Scientist: The target is a DUF2442 domain-containing protein from Hyphomicrobiales, or possibly one domain of it: MVSNDIVGTGVPLPRIERVEALNGRSLRVAWQSGEVHDVDVMPALLSHRLFVELRSNDELFATATKDEYGDAVVWSDGTELAATWLYELAEPAELTNDEFRSAMESLHMSLDGMAARLGIARRLVADYRKNRPIPRTVALATRHLMERQRHSG

The starting minibinder is: MSKKAEFIQYLGEQVNYFQNFKDPDLEKLLFRIGKQLRFLIRSYQKKGKLDEKDFKNIKKSLEELIKVTEDKELKETSKETLEIIEKKYKEQNQ

Modelled complex:
């Protein structure tokens, strides 16, 4: 495994290349990184009253486009969803201890190997495998490693 | 290592913090702050310095939030965010 795959807190801000409204309340997002996600945005639409029109208005939802700089999705009524929030919806932040352990098994990672890849102490990796709540940054890094392995073959 | 990259990353995290904070009475102000932070990031990346208009806008909105919120964590986070942005702005003008 190439050691240059260390993932830390320095991940660049996500930028949208293209966005397309899908059926339901999902968006197909092509990121400038090259990643593509189909993202269910209903959790975001339900979180705040300002999104109420988007929850059920198919024609309005279909107007989704990226802004000029790719840092938000914009609908024709001026409603916006930040790309950083959209990326969080696409990349689940929460990871259970069981999921962390399963990820390590899937990646064939030792405690030392995973600690090196995540840039954290060996003891923390062991704790995350057991019962320590997993920080968002660790959860995202772990999911990123799993995604890269799947696409690499 | 890059202080520019670290500051941009910090501001991006703040966009999500304010827009994800649930308060029905403050949601428009919170989303305005998130949008203003995105503008601040954009101008900083493009020009290498904080735009004066963008800075004044975010400062005013954060000061309003600090004044009206009864949530101690939101108030403290808003103060910290404003302090960090003000420090960066002051440093660039020296």
């Amino acid at each position: 495994m190439v050691s240059n795959d260390i993932v830390g807190t320095g991940v660049p801000l996500p930028r949208i290349e293209r966005v397309e409204a899908l059926n339901g309340r999902s968006l197909r997002v092509a990121w400038q990184s090259g990643e593509v996600h189909d993202v269910d945005v209903m959790p975001a639409l339900l979180s705040h009253r300002l999104f109420v029109e988007l929850r059920s208005n198919d024609e309005l939802f279909a107007t989704a486009t990226k802004d000029e700089y790719g840092d938000a999705v914009v609908w024709s009524d001026g409603t916006e969803l930040a790309a950083t929030w959209l990326y969080e919806l696409a990349e689940p932040a929460e990871l259970t201890n069981d999921e962390f352990r399963s990820a390590m098994e899937s990646l064939h990672m030792s405690l030392d190997g995973m600690a090196a890849r995540l840039g954290i102490a060996r003891r923390l990796v062991a704790d995350y495998r057991k019962n320590r709540p997993i920080p968002r940054t660790v959860a995202l890094a772990t999911r990123h490693l799993m995604e890269r392995q799947r696409h690499s073959g | 290592m890059s202080k520019k990259a670290e500051f941009i990353q910090y501001l991006g995290e703040q966009v999500n913090y304010f827009q994800n904070f649930k308060d029905p009475d403050l949601e428009k102000l919170l989303f305005r702050i998130g949008k203003q932070l995105r503008f601040l990031i954009r101008s900083y990346q493009k020009k290498g310095k904080l735009d004066e208009k963008d800075f004044k806008n975010i400062k005013k909105s954060l000061e309003e939030l600090i004044k009206v919120t009864e949530d101690k964590e939101l108030k403290e986070t808003s103060k910290e965010t404003l302090e960090i942005i003000e420090k960066k702005y002051k440093e660039q003008n020296q």

Colleague: Every structure and outcome here is a computed prediction, with no measured affinity behind it.

Scientist: The first mutant changes the binder's Gln9 to Asn, Asn20 to Gln and Phe31 to Leu. On helix 1, Gln9 grazes the target's Pro12 and Leu13, and Asn20 hydrogen-bonds to its Trp85. Phe31, on helix 2, lies against the target's His48, Leu50, Phe51 and Trp85. What happens?

Colleague: A large predicted gain makes this the template for further substitutions. The binder shifts: Asn9 hydrogen-bonds to the target's Val11 backbone, Gln20 rests on Trp85 and hydrogen-bonds to Glu88, and Leu31 keeps only Leu50. Longer reach at 20 or less bulk at 31 may improve the fit, but their effects can't be separated.

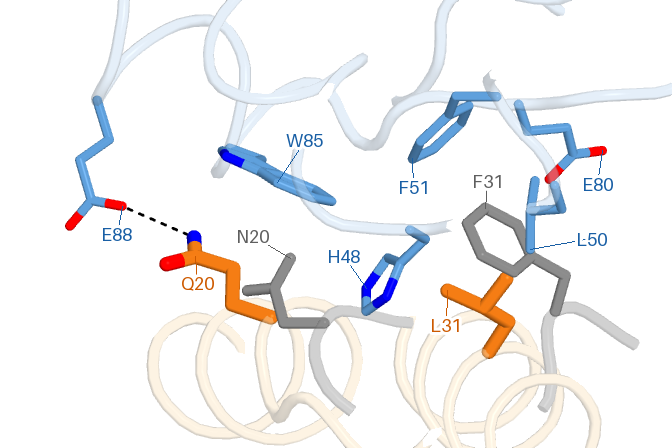
Phe31 to Leu and Asn20 to Gln near the target's His48, Leu50, Trp85 and Glu88, with old side chains gray, new ones orange and target residues blue. The close-ups each come from a single predicted structure, whose polar contacts are dashed; the discussion ignores those that don't recur across predictions.

Scientist: What about Gln19 to Asn? This helix 1 residue leans on the target's Trp85, and its backbone hydrogen-bonds to His48.

Colleague: Predicted affinity is higher, so Asn19 joins the template. The pose moves, but the residue keeps the same partners, leaving the gain unexplained.

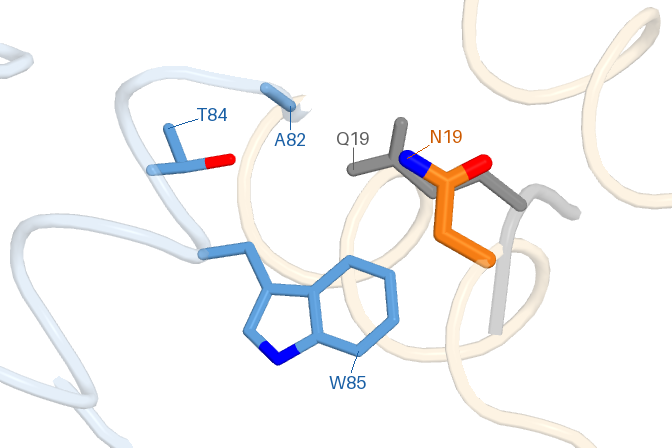
Gln19 to Asn, with the target's Ala82, Thr84 and Trp85.

Scientist: Now take Asn19 to Met, Asp25 to Glu and Arg38 to Tyr. Asn19 has those same contacts, loop residue Asp25 skims the target's Arg49, and Arg38 on helix 2 forms salt bridges with its Asp67, Asp71 and Glu80.

Colleague: That is predicted to be very harmful, and no reliable binding arrangement emerges. Removing a positive charge from an acidic patch is a plausible cause, though the other substitutions may contribute.

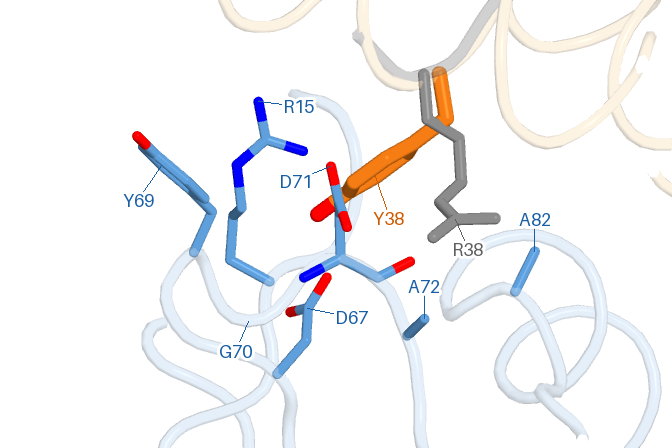
Arg38 to Tyr laid onto the template's pose, near the target's Asp67, Tyr69 and Asp71.

Scientist: And Ser2 to Asp, Asn16 to Ala and Glu27 to Asp? Ser2 has no stable partner. Asn16, on helix 1, hydrogen-bonds to the target's Thr84 and Glu88 and the Thr84 and Trp85 backbone. Glu27, on helix 2, lies along the target's His48 to Leu50, bonding to that loop's backbone.

Colleague: The predicted loss is large. In a shifted pose, Asp2 stays free and Ala16 makes only glancing contacts. Asp27 hydrogen-bonds to the target's His48 but loses the backbone bonds. Both shortened side chains give up polar anchoring, which probably costs affinity.

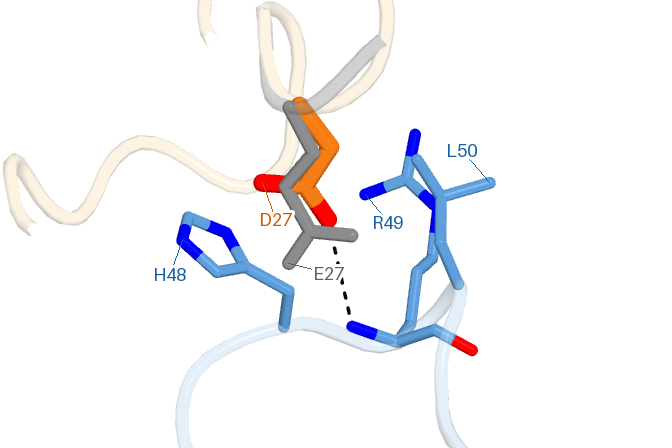
Glu27 to Asp by the target's His48, Arg49 and Leu50, with the old binder laid onto the new pose.

Scientist: How does Glu13 to Asp fare? From helix 1, Glu13 just brushes the target's Pro135, Arg136 and Thr137.

Colleague: It is predicted to be harmless, and the template stays. Asp13 settles against Pro135, and new contacts elsewhere, including a salt bridge from the binder's Glu80 to the target's Arg132, bring no net benefit.

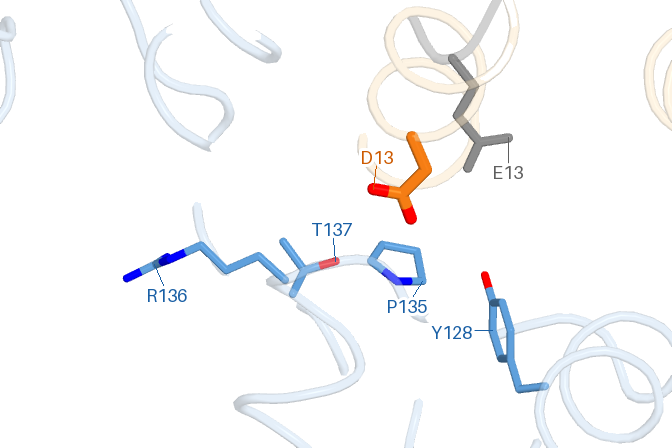
Glu13 to Asp beside the target's Pro135, Arg136 and Thr137.

Scientist: Consider Asn19 to Ala with Lys28 to Asp. Asn19 meets the target's His48 and Trp85, while Lys28 on helix 2 rests against its Leu50.

Colleague: Predicted affinity is much lower. Ala19 keeps both partners, but Asp28 hardly reaches Leu50. The binder's Glu27 also loses Leu50, while its Leu31 gains His48. Thinner cover over Leu50 might matter, but so might losing the amide at 19.

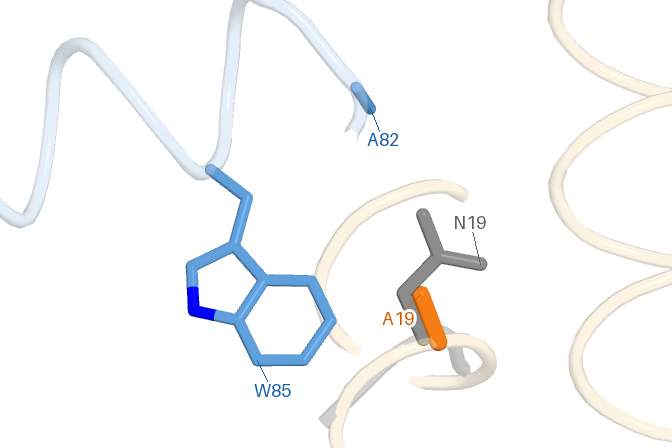
Asn19 to Ala, with the target's Ala82 and Trp85.

Scientist: What of Lys22 to Gln and Gln45 to Val? Lys22, in the loop between the helices, touches the target's Ser47, and Gln45 on helix 2 hydrogen-bonds to its Arg15.

Colleague: The pair is predicted to be helpful and enters the template. Gln22 hydrogen-bonds to the Ser47 backbone, Val45 only skims the target's Tyr69, and the binder's Ala5 now meets the target's Gly10. The new backbone bond may outweigh the one lost, though neither substitution is tested alone.

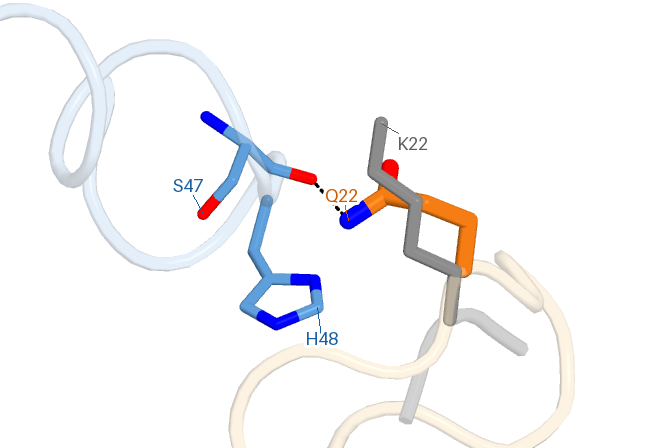
Lys22 to Gln next to the target's Ser47 and His48.

Scientist: Suppose we change Asn16 to Pro. Asn16 is hydrogen-bonded to the target's Thr84 and the Trp85 backbone.

Colleague: That gives a large predicted loss. Pro16 touches the target's Thr84 and Glu88 without hydrogen bonds. The binder's Ala5 loses its contact, although Glu27 gains a salt bridge to the target's Arg49. Proline lacks asparagine's amide side chain and may also distort the helix.

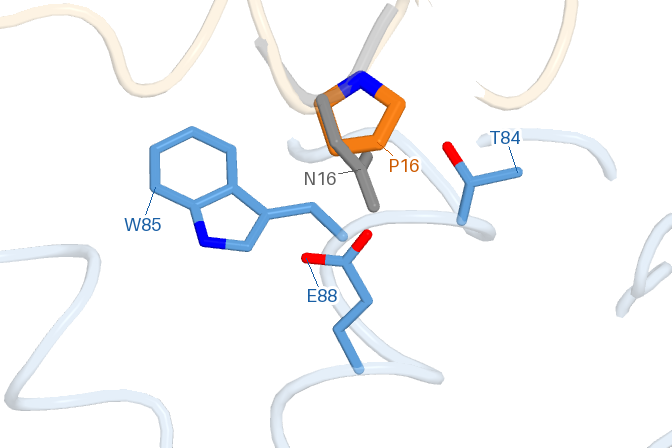
Asn16 to Pro, facing the target's Thr84, Trp85 and Glu88.

Scientist: Then Asn9 to His, Arg38 to Leu and Arg42 to Gln? Asn9 now only grazes the target's Val11 and Leu13. Arg38 pairs with the acidic patch, and Arg42, a turn along helix 2, shares Asp67 and Asp71 while lying against the target's Tyr69.

Colleague: Predicted affinity falls sharply, with no dependable pose. The likely reason is that neither leucine nor glutamine can balance those carboxylates, although His9 can't be cleared.

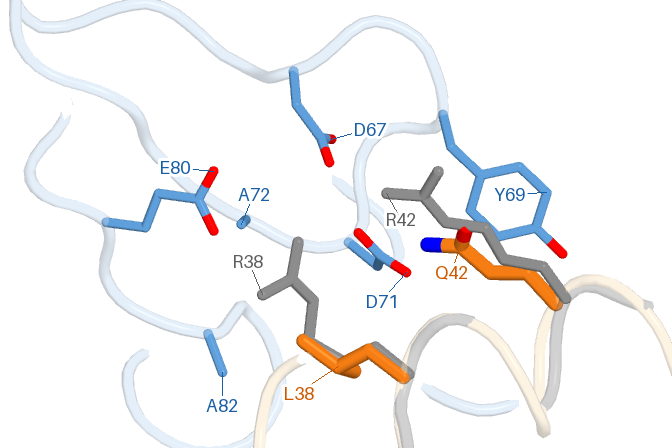
Arg38 to Leu and Arg42 to Gln laid onto the template's pose, near the target's Asp67, Tyr69, Asp71 and Glu80.

Scientist: How about Asn19 to Gln, Lys28 to Arg and Arg42 to His? The old residues contact the target's His48 and Trp85, its Leu50, and its aspartates and Tyr69, respectively.

Colleague: This mutant is predicted to be strongly harmful. Gln19 and Arg28 keep their partners, while His42 holds Tyr69 without the salt bridges. The binder shifts, and its Ala5, Gln22 and Glu27 lose contacts. Short, mostly neutral histidine probably substitutes poorly for arginine, and Gln19 also undoes an earlier predicted gain.

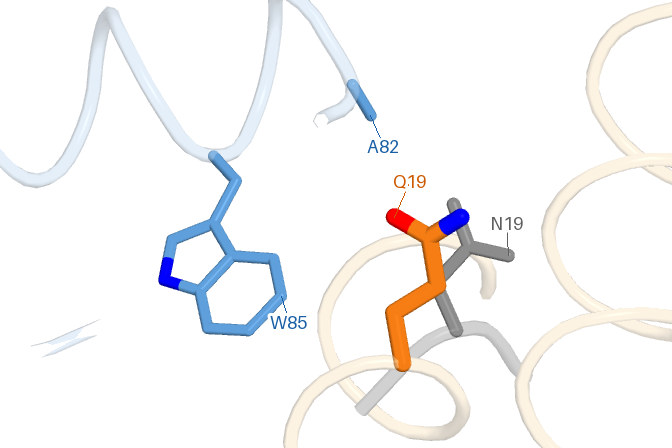
Asn19 to Gln, with the target's Ala82 and Trp85.

Scientist: What does Asn9 to Gln do alone, given Asn9's faint contact with the target's Val11 and Leu13?

Colleague: Predicted affinity is about the same, so Asn9 stays. Gln9 just brushes Leu13. This reversal suggests that the first mutant's gain owes more to positions 20 and 31, though the template has changed since.

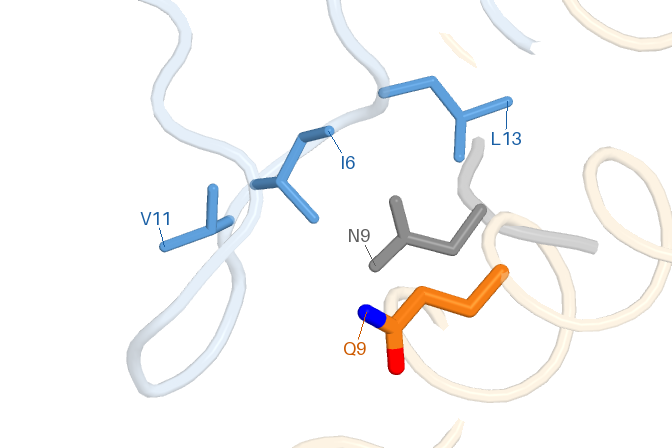
Asn9 to Gln near the target's Ile6, Val11 and Leu13.

Scientist: And Arg42 to Phe, at the position bridging the target's Asp67 and Asp71 beside Tyr69?

Colleague: The predicted loss is severe, and no trustworthy pose remains. A ring could in principle stack with Tyr69, but it can't form salt bridges. This substitution isolates Arg42's importance, which probably lies in its charge and reach.

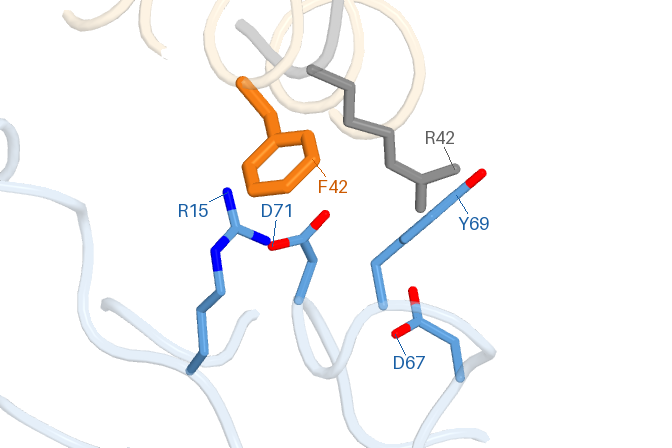
Arg42 to Phe, with the target's Arg15, Asp67, Tyr69 and Asp71.

Scientist: Take Ser2 to Asp, Gly12 to Ala and Asn16 to Gln. Ser2 grazes the target's Gly8 and Thr9, Gly12 on helix 1 skims its Leu13 and Thr84, and Asn16 bonds to Thr84 and Trp85.

Colleague: Together they are predicted to be very harmful. Asp2 has no lasting partner, and Ala12 only grazes Leu13. Gln16 keeps the hydrogen bonds and adds the target's Glu88, but no longer nestles against Trp85. The pose shifts, and the binder's Ala5 and Ile41 lose their contacts. Extra bulk at 12 or 16 may displace the helix.

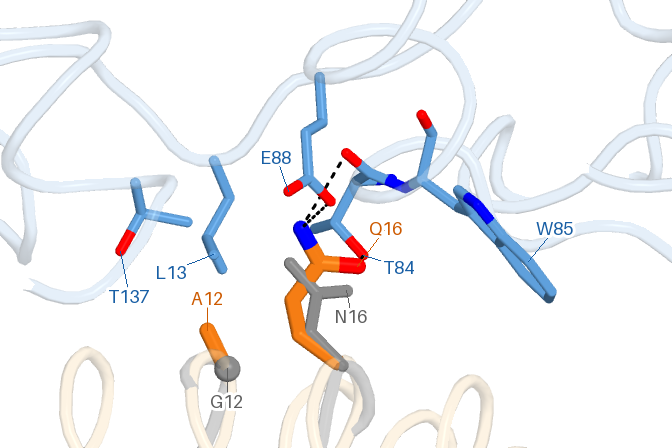
Asn16 to Gln and Gly12 to Ala near the target's Leu13, Thr84, Trp85 and Glu88, with the old binder laid onto the new pose.

Scientist: What about Ile8 to Glu, where helix 1 rests on the target's Leu13?

Colleague: It is predicted to be harmless but isn't kept. Glu8 scarcely meets Leu13, while the binder's Asn16 gains a hydrogen bond to the target's Glu88. That hydrophobic contact seems dispensable, or else the new bond offsets it.

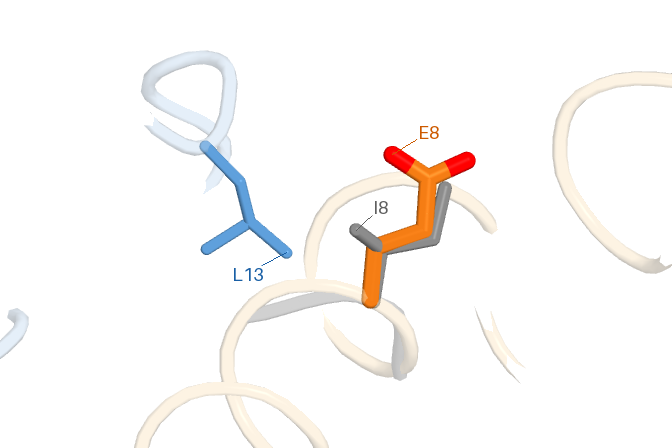
Ile8 to Glu by the target's Leu13, with the old binder laid onto the new pose.

Scientist: And Lys28 to Glu, changing the side chain that lies against the target's Leu50?

Colleague: There is no clear predicted change, and the template stands. Glu28 makes only faint contact with Leu50, and the binder's Ala5 loses the target's Gly10. So positive charge seems unnecessary here, and the earlier loss with Asp28 may reflect Ala19 or aspartate's shortness.

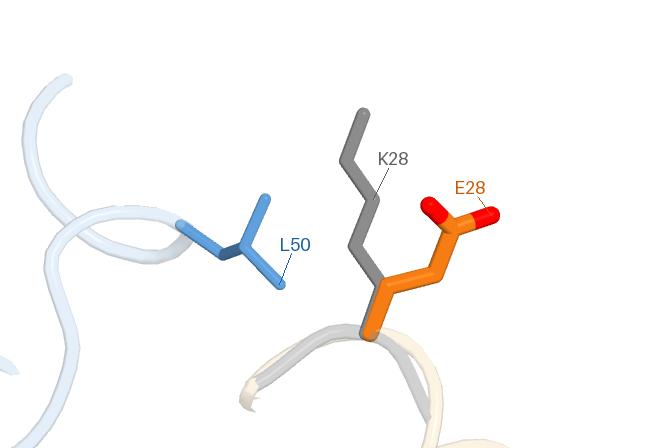
Lys28 to Glu by the target's Leu50, with the old binder laid onto the new pose.

Scientist: How do Glu27 to Asn and Arg38 to Tyr fare? Glu27 touches the target's His48 and Leu50 and bonds to the Arg49 backbone, while Arg38 bridges Asp67, Asp71 and Glu80.

Colleague: Predicted affinity is far lower, with no credible pose. Every mutant lacking Arg38 ends this way, which implicates its salt bridges, but each carries other substitutions, and Asn27 may share the blame.

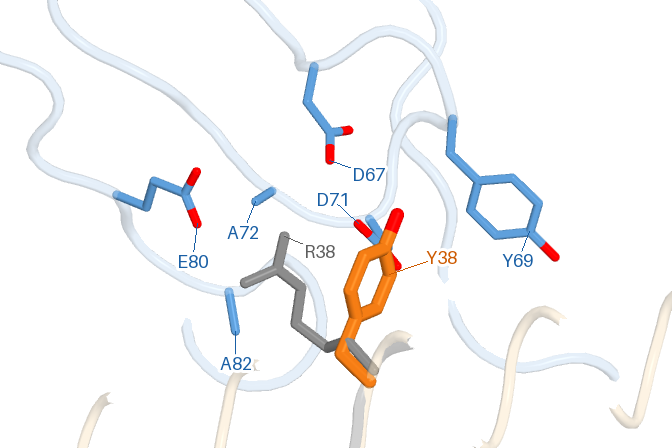
Arg38 to Tyr laid onto the template's pose, near the target's Asp67, Asp71 and Glu80.

Scientist: Which design is best overall, and what does this target want?

Colleague: The best carries Asn9, Asn19, Gln20, Gln22, Leu31 and Val45, with a confidently modelled interface and much higher predicted affinity than the start: MSKKAEFINYLGEQVNYFNQFQDPDLEKLLLRIGKQLRFLIRSYVKKGKLDEKDFKNIKKSLEELIKVTEDKELKETSKETLEIIEKKYKEQNQ

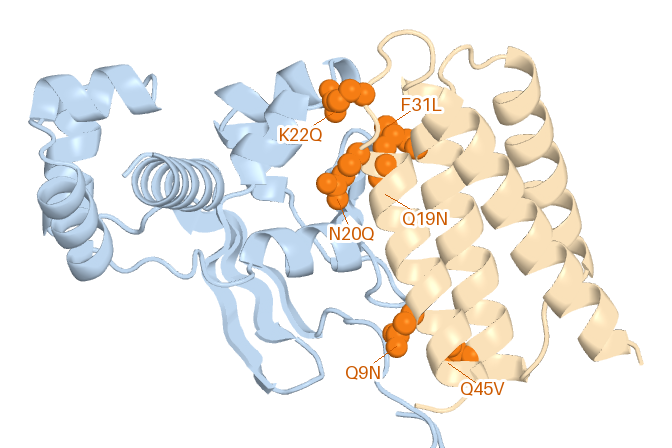
The final complex, with the target pale blue, the binder pale orange and side chains that differ from the start as orange spheres.

Colleague: The predictions favor long, positive side chains on helix 2 facing the target's Asp67, Asp71 and Glu80: Arg42 most directly, Arg38 by inference, and Lys35 alongside, though it is never varied. On helix 1, they favor small amides, with Asn16 bonding to the target's Thr84 and Trp85 backbone and Asn19 beside Trp85. The binder's Gln20, Gln22, Glu27 and Leu31 suit the surface formed by the target's Ser47 to Leu50, Trp85 and Glu88, though that evidence comes from combined substitutions. Binder positions 8, 9, 13 and 28 tolerate the single changes tried. The predictions argue against neutralizing either arginine, replacing Asn16 or Asn19, or shortening Glu27.